Substitutions in a nanobody directed at a Saccharomonospora TUDOR domain protein

The target is the hypervirulence associated protein TUDOR domain-containing protein from Saccharomonospora, possibly a single domain of it: MAEFKKGDRVRWEAGNQSSVGTVEEKITSDTEAGGRTVKASKEHPQYLVRSEKTGKTAVHHPDKLHRVD

The starting nanobody, numbered sequentially like the target rather than by an antibody scheme, is the first parent sequence: EVQLVESGGGLVQPGGSLRLSCVGSGRTSRINLMGWYRQAPGQEPEFLARIFNDGVTSYADSVKGRFTISRDLAKSTVYLQMDYLKPEDTAVYYCNANYRYSSDQAWGQGTQVTVSS

The two are predicted to dock like this:
Amino acid sequence: MAEFKKGDRVRWEAGNQSSVGTVEEKITSDTEAGGRTVKASKEHPQYLVRSEKTGKTAVHHPDKLHRVD
Amino acid sequence: EVQLVESGGGLVQPGGSLRLSCVGSGRTSRINLMGWYRQAPGQEPEFLARIFNDGVTSYADSVKGRFTISRDLAKSTVYLQMDYLKPEDTAVYYCNANYRYSSDQAWGQGTQVTVSS
């Protein structure tokens, strides 16, 4: 049961590269983010993250995220 | 559009302190978070800290405990308090702003910080 909150510093993998960023929002209901519909619920949340290096946002399932620190 | 202007840089001896300011103007109501980066000559830009509109902060490990980000919501201003400065902190410091649900960004022009004995 991996849980994250706004402000957490997290790492995720994209292809052969690792990204580090900040959790901006826990998404617990269906919403529009990043130009797509994100399917989420309290039982199956997703997380909006923002890369430190590029400033780009992405939405990831908690299984893809790892807390840094 | 948002314009960001940094100030407060300068020359300081090792162990000293500086406080940077970044003033936002224009369409600042859309800003979700602001932050600080730095870049030394010949190096990649480095994330330092960011602060959300609700006061939540995040810091890079390299500056945690020495640098403090804060803000004044009424003035669309963010600050970086830098303590226990080292020569390795020498860089141009940039203010950055991001919008909710967007990868668009605004950047300031930078302010030089030089730490030298």

None of these binders has been made or assayed, so every structure and binding effect is a prediction.

Binder Ser58, in CDR2, only grazes target Gly7, Arg9 and Thr22. What happens with p.Ser58Phe?

Result: The substitution is predicted to be severely damaging, and Ser58 stays. The mutant has no reliable placement on the target. Although serine makes little contact, the space around it may be too tight for a benzene ring.

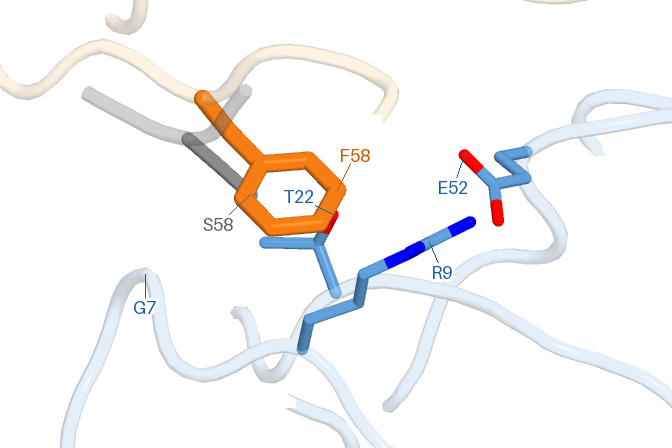
The p.Ser58Phe site near target Gly7, Arg9, Thr22 and Glu52, with the old side chain gray, the new one orange and target residues blue. Dashes in these pictures mark polar contacts in a single prediction; the description keeps to bonds found in a majority of the models.

Binder Asp54, also in CDR2, forms a salt bridge with target Lys6. How does p.Asp54Asn compare with the parent sequence?

Result: This mutant is expected to be a much weaker binder and is set aside. Its position on the target becomes uncertain. Asparagine has nearly the shape of aspartate but is neutral, which points to the charge as the important feature.

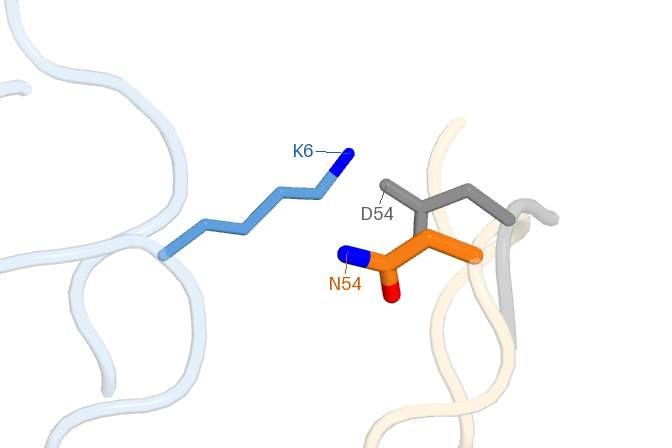
Close-up of p.Asp54Asn with target Lys6.

What does p.Asp54Glu do to the same pairing between binder Asp54 and target Lys6?

Result: It is predicted to be tolerated, with no clear gain, so the parent sequence keeps Asp54. Glutamate preserves the salt bridge and also packs against Lys6. The flexible lysine can probably accommodate an acid that is one methylene longer.

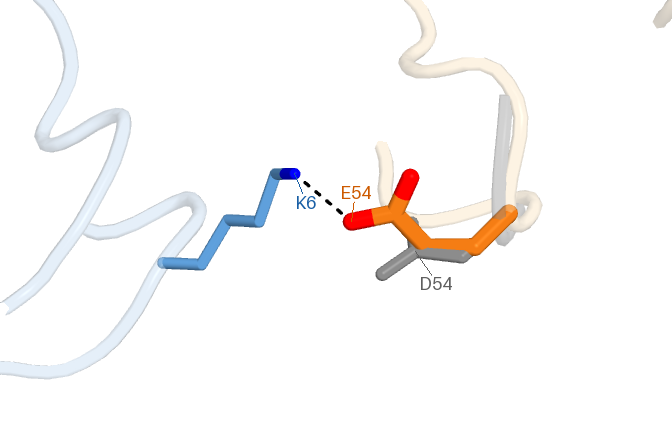
Close-up of p.Asp54Glu with target Lys6.

Binder Phe52, in CDR2, rests against target Lys6, Thr22 and Glu24. What is the effect of p.Phe52Asp?

Result: The mutant underperforms badly in silico and is dropped. No dependable complex emerges. Aspartate could in principle pair with Lys6, but it removes a broad aromatic surface and puts a negative charge near Glu24, and both changes are likely to be costly.

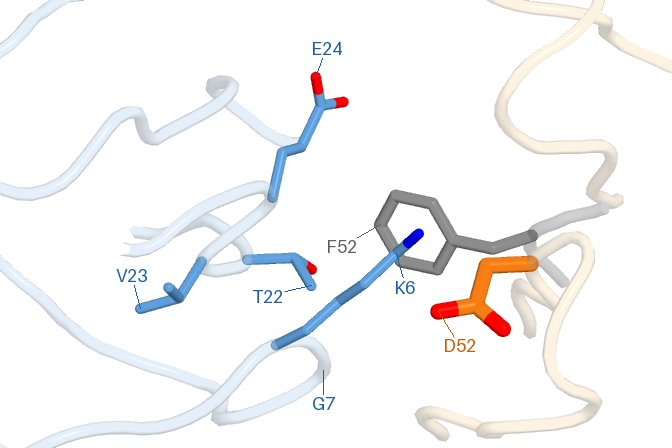
The p.Phe52Asp site among target Lys6, Gly7, Thr22, Val23 and Glu24.

Besides the packing of Phe52 on target Lys6, Thr22 and Glu24, the binder has a hydrogen bond from the backbone of CDR3 Ser102 to target Arg50. How does p.Phe52Tyr/p.Ser102Lys fare?

Result: A far weaker binder is expected, and neither substitution is kept. The mutant cannot be placed with confidence. Lysine might be repelled by target Arg50, or the tyrosine hydroxyl might fit poorly, but this pair cannot tell us which change is responsible.

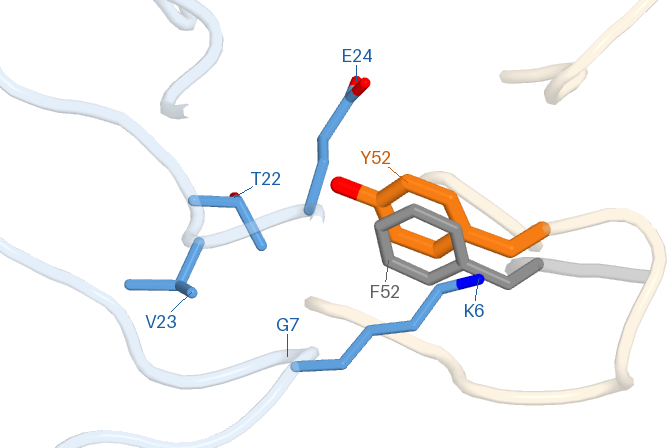
The p.Phe52Tyr substitution of the double mutant, with target Lys6, Gly7, Thr22, Val23 and Glu24.

What if only binder Ser102, with its backbone bond to target Arg50, is changed, as p.Ser102Gln?

Result: This too is predicted to be highly damaging, with no settled binding position, and Ser102 remains. Glutamine is neutral, so charge repulsion cannot be the general explanation here. A small residue may be needed for the loop to present its backbone to Arg50. The change at position 102 could therefore account for the preceding result, leaving the effect of Tyr52 unknown.

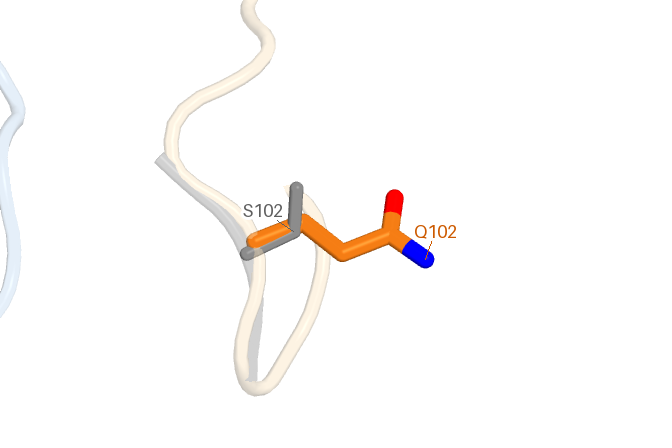
Close-up of p.Ser102Gln, with no target residue near enough to be drawn.

In the binder's CDR3, Asn98 lies against target Arg50 and Arg100 makes a salt bridge with target Glu25. What follows from p.Asn98Ile/p.Arg100Trp?

Result: In silico, the double mutant greatly underperforms the parent sequence, which is retained. How it would sit on the target is unclear. Tryptophan cannot form the salt bridge, and branched isoleucine may crowd the base of the loop, but their effects cannot be separated.

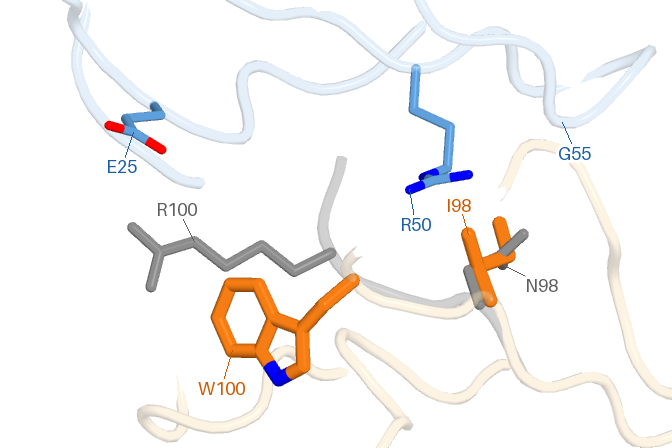
The p.Asn98Ile/p.Arg100Trp mutant laid onto the parent's pose, with target Glu25, Arg50 and Gly55.

Returning to binder Asp54 and its salt bridge with target Lys6, how does p.Asp54Thr behave?

Result: The substitution is predicted to be very damaging and is discarded. It yields no trustworthy complex. Threonine and asparagine can both form hydrogen bonds, yet only glutamate stands in for aspartate, so Lys6 appears to need a negatively charged partner.

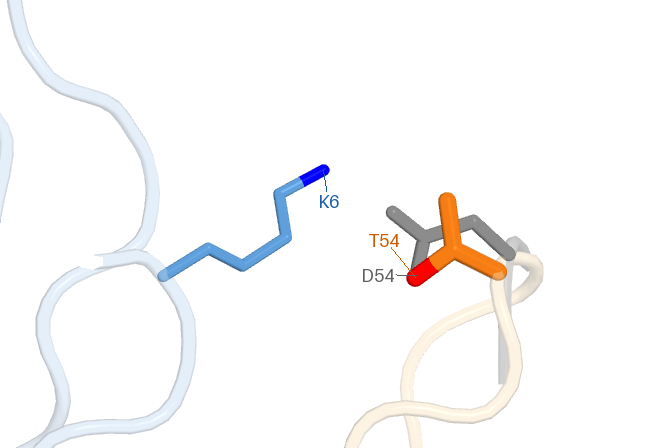
Close-up of p.Asp54Thr with target Lys6.

Binder Leu33, in CDR1, packs against target Arg50. What does p.Leu33Lys bring?

Result: The mutant is expected to be a much weaker binder, so leucine stays. No convincing arrangement on the target is found. Leucine can cover the nonpolar stretch of an arginine side chain, whereas lysine probably brings a repelling positive charge to it.

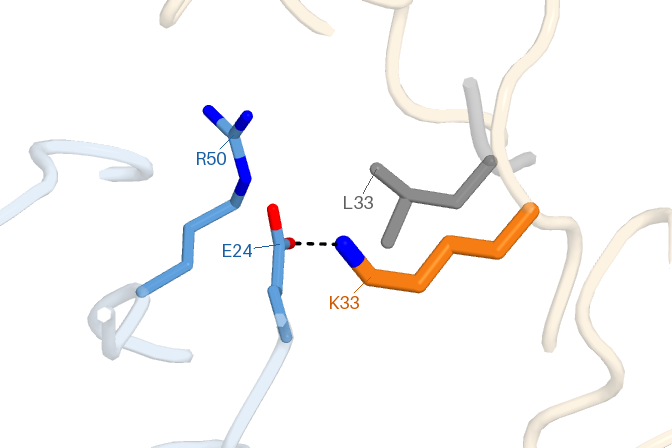
The p.Leu33Lys site with target Glu24 and Arg50.

Binder Val56, in CDR2, lies against target Lys6. How does the interface respond to p.Val56Gln?

Result: This mutant underperforms by a wide margin in silico and is not adopted. Its binding position is unresolved. Compact, nonpolar valine plausibly helps hold the lysine's hydrocarbon chain beside binder Asp54, a role less suited to a longer polar residue.

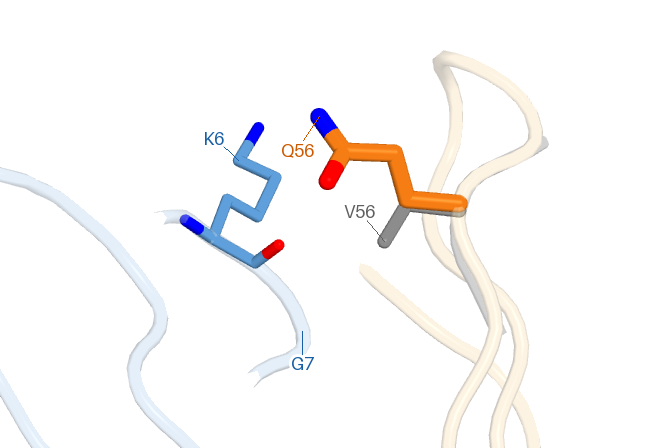
The p.Val56Gln site with target Lys6 and Gly7.

Binder Tyr99, in CDR3, hydrogen-bonds to target Arg50 through its backbone. What is the outcome of p.Tyr99Asn?

Result: A weaker binder is expected, and Tyr99 is kept. The modelled complex is unreliable. Asparagine offers the same backbone atoms, so the contacts do not explain the loss, although the ring may help support the loop.

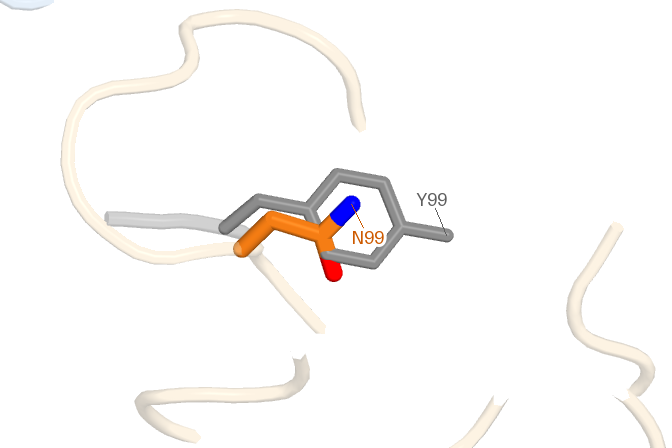
Close-up of p.Tyr99Asn, with no target residue within drawing range.

The binder has its own Arg50, in CDR2, which packs on target Thr22 and hydrogen-bonds both to that residue and to the backbone of target Arg50. What happens with p.Arg50Phe?

Result: The mutant outperforms the parent sequence in silico and takes its place. Phe50 still packs on Thr22 but gives up the hydrogen bonds, and binder Gln105 loses its bond to the backbone of target Thr54. A neutral ring may suit this spot because it covers the surface without burying a positive charge near target Arg50.

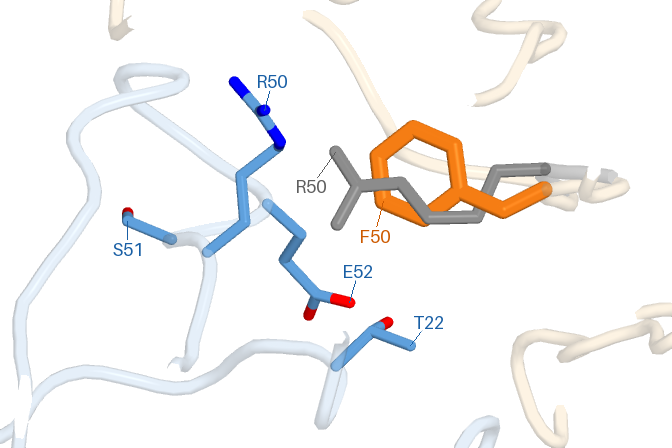
The binder's p.Arg50Phe substitution with target Thr22, Arg50, Ser51 and Glu52.

In the new parent sequence, CDR3 Gln105 only brushes target Thr54 and Gly55. How does p.Gln105His compare?

Result: It is predicted to be strongly damaging, and glutamine is retained. Histidine makes similarly faint contact with the same target residues, so the contacts offer no explanation for so large a drop.

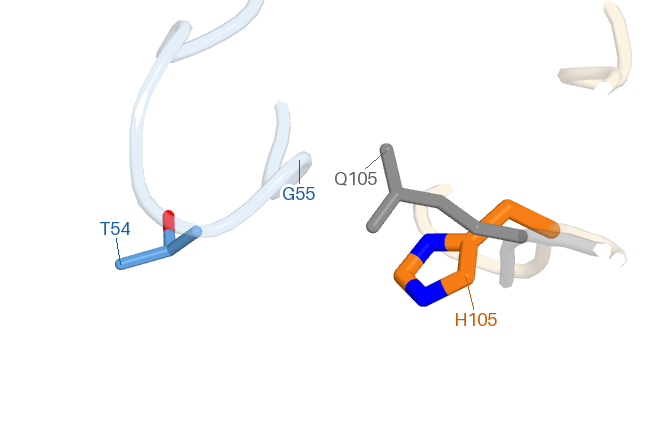
The p.Gln105His site with target Thr54 and Gly55.

Next door, binder Asp104 makes only marginal contact with target Arg50. What is the effect of p.Asp104Leu?

Result: The mutant underperforms in silico, leaving the parent sequence unchanged. Leucine has no lasting contact with the target. Aspartate may contribute through longer-range attraction to the arginine or by shaping CDR3, though neither role is established.

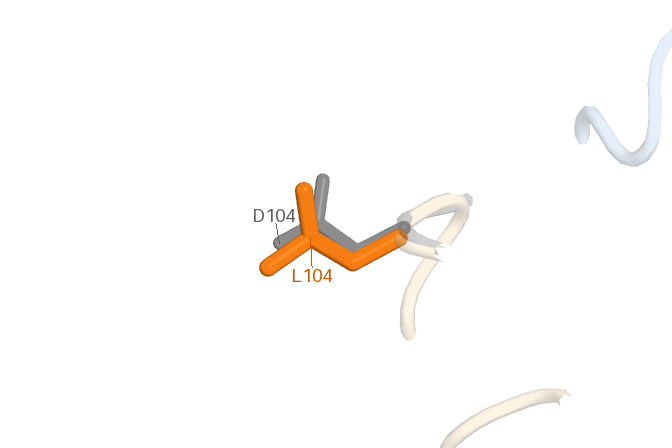
Close-up of p.Asp104Leu, with no target residue close enough to show.

Binder Arg100 still forms its salt bridge with target Glu25. What does p.Arg100Ser do?

Result: This mutant is expected to be a weaker binder and is not carried forward. Ser100 makes no consistent target contact, and binder Tyr101 stops packing on Glu25, although binder Asn98 gains a hydrogen bond to target Arg50. Removing the arginine side chain probably loosens the loop's hold around Glu25.

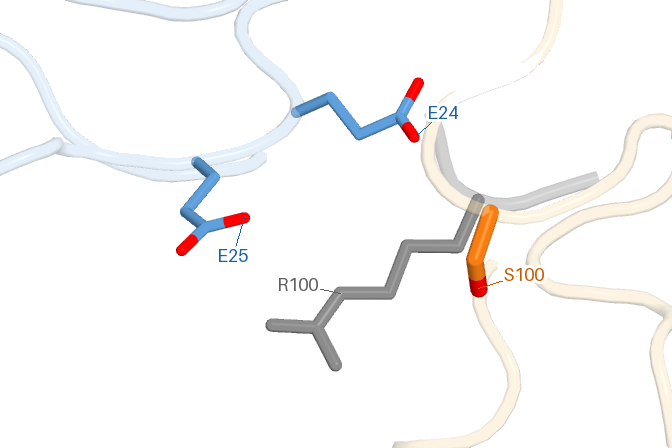
The p.Arg100Ser site with target Glu24 and Glu25.

How does p.Arg100Lys fare at the same salt bridge between binder Arg100 and target Glu25?

Result: It is predicted to be damaging as well, so Arg100 stays. Lysine keeps the salt bridge. Elsewhere, binder Phe50 gains packing on target Arg50 and binder Asp61 pairs with target Arg9, while binder Ser58 trades a hydrogen bond to the backbone of target Gly7 for packing on target Thr22. Charge alone seems insufficient, and arginine's flat guanidinium group may provide better reach or geometry.

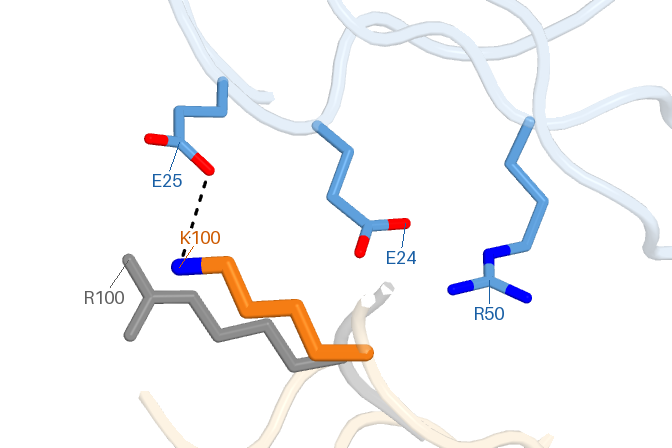
The p.Arg100Lys site with target Glu24, Glu25 and Arg50.

Binder Phe52 continues to pack on target Lys6, Thr22 and Glu24. What follows from p.Phe52Trp?

Result: The mutant is expected to be a stronger binder and becomes the parent sequence. Trp52 keeps that packing, reaches target Arg50 and hydrogen-bonds to Glu24. The indole probably suits this patch by combining a wider aromatic face with an NH donor for the acid. Nearby, binder Phe50 shifts from target Thr22 to target Arg50 and Glu52. Binder Tyr37 stops packing on Glu52 but gains a hydrogen bond to the backbone of target Gly55, and binder Ser58 loses its bond to target Gly7.

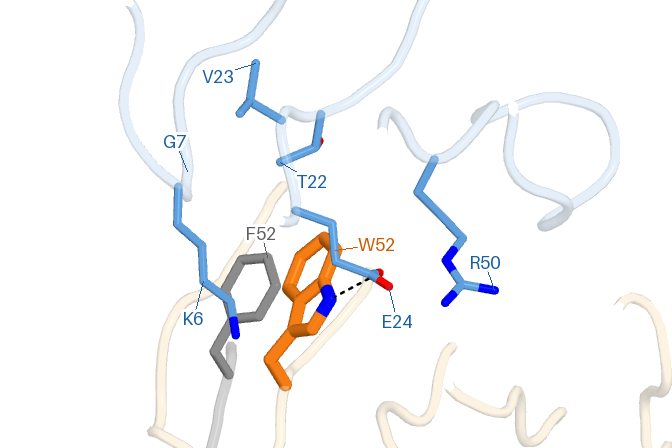
The p.Phe52Trp site with target Lys6, Gly7, Thr22, Val23, Glu24 and Arg50.

Binder Ser58 now packs on and hydrogen-bonds to target Thr22, while binder Asn98 just skims target Arg50 and Gly55. What is the outcome of p.Ser58Thr/p.Asn98Gly?

Result: The double mutant outperforms the parent sequence in silico, and both substitutions are kept. Thr58 only lightly touches target Thr22 and Glu52, and Gly98 hardly meets target Arg50. Further along CDR3, Tyr101 gains a backbone-to-backbone hydrogen bond with target Gly34, and Ser103 packs on target Lys56 and bonds to the backbone of target Thr57. Some packing is lost: binder Phe50 on target Glu52, binder Trp52 on target Arg50, and binder Gln105 on target Lys56. Glycine may let the loop settle differently, but neither substitution is tested alone, so neither can take the credit.

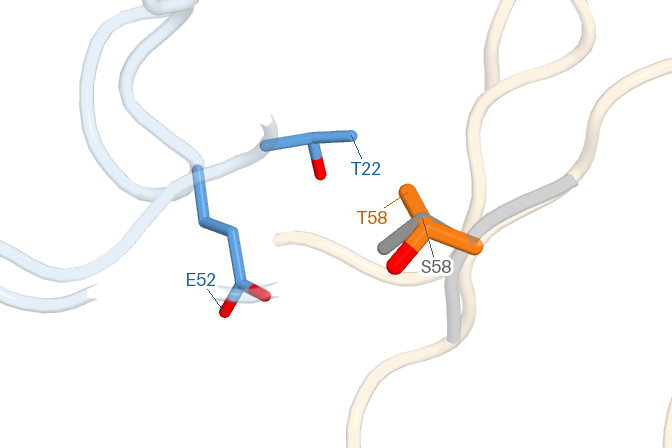
The p.Ser58Thr substitution of the double mutant, with target Thr22 and Glu52.

The best design overall is p.Arg50Phe/p.Phe52Trp/p.Ser58Thr/p.Asn98Gly. It has a confidently modelled interface and is expected to be a far stronger binder than the starting nanobody.

Its sequence is: EVQLVESGGGLVQPGGSLRLSCVGSGRTSRINLMGWYRQAPGQEPEFLAFIWNDGVTTYADSVKGRFTISRDLAKSTVYLQMDYLKPEDTAVYYCNAGYRYSSDQAWGQGTQVTVSS

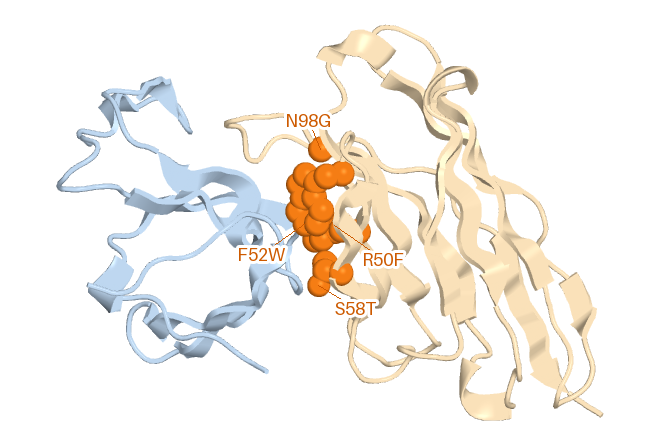
The whole final complex, with the target pale blue, the binder pale orange and the side chains that differ from the start as orange spheres.

For this target, the predictions favor nonpolar packing along charged side chains, secured by well-placed salt bridges. Around target Lys6, Thr22 and Glu24, they favor an acid at binder position 54, compact valine at 56 and a large aromatic at 52, with tryptophan the best tried. Against target Arg50, they favor neutral, hydrophobic side chains, Leu33 and Phe50. Target Glu25 is best served by arginine at binder position 100.

Other modelled contacts are never varied, so their importance is less certain. Binder Tyr101 hydrogen-bonds to target Glu25 and packs on Glu25, Thr31, Ala33 and Leu48, while binder Ser103 holds target Lys56 and Thr57. Binder Asn32 bonds to target Glu24. From the framework, Tyr37 and Phe47 meet target Glu52, and Asp61 pairs with target Arg9.

The predictions also favor small residues at binder positions 58 and 102, the combination of Thr58 with Gly98, and keeping Tyr99, Asp104 and Gln105 despite their modest side-chain contacts. They argue against a neutral residue at 54, an acid at 52, lysine at 33, a long polar side chain at 56 or 102, a bulky ring at 58, and replacing Arg100, even with lysine.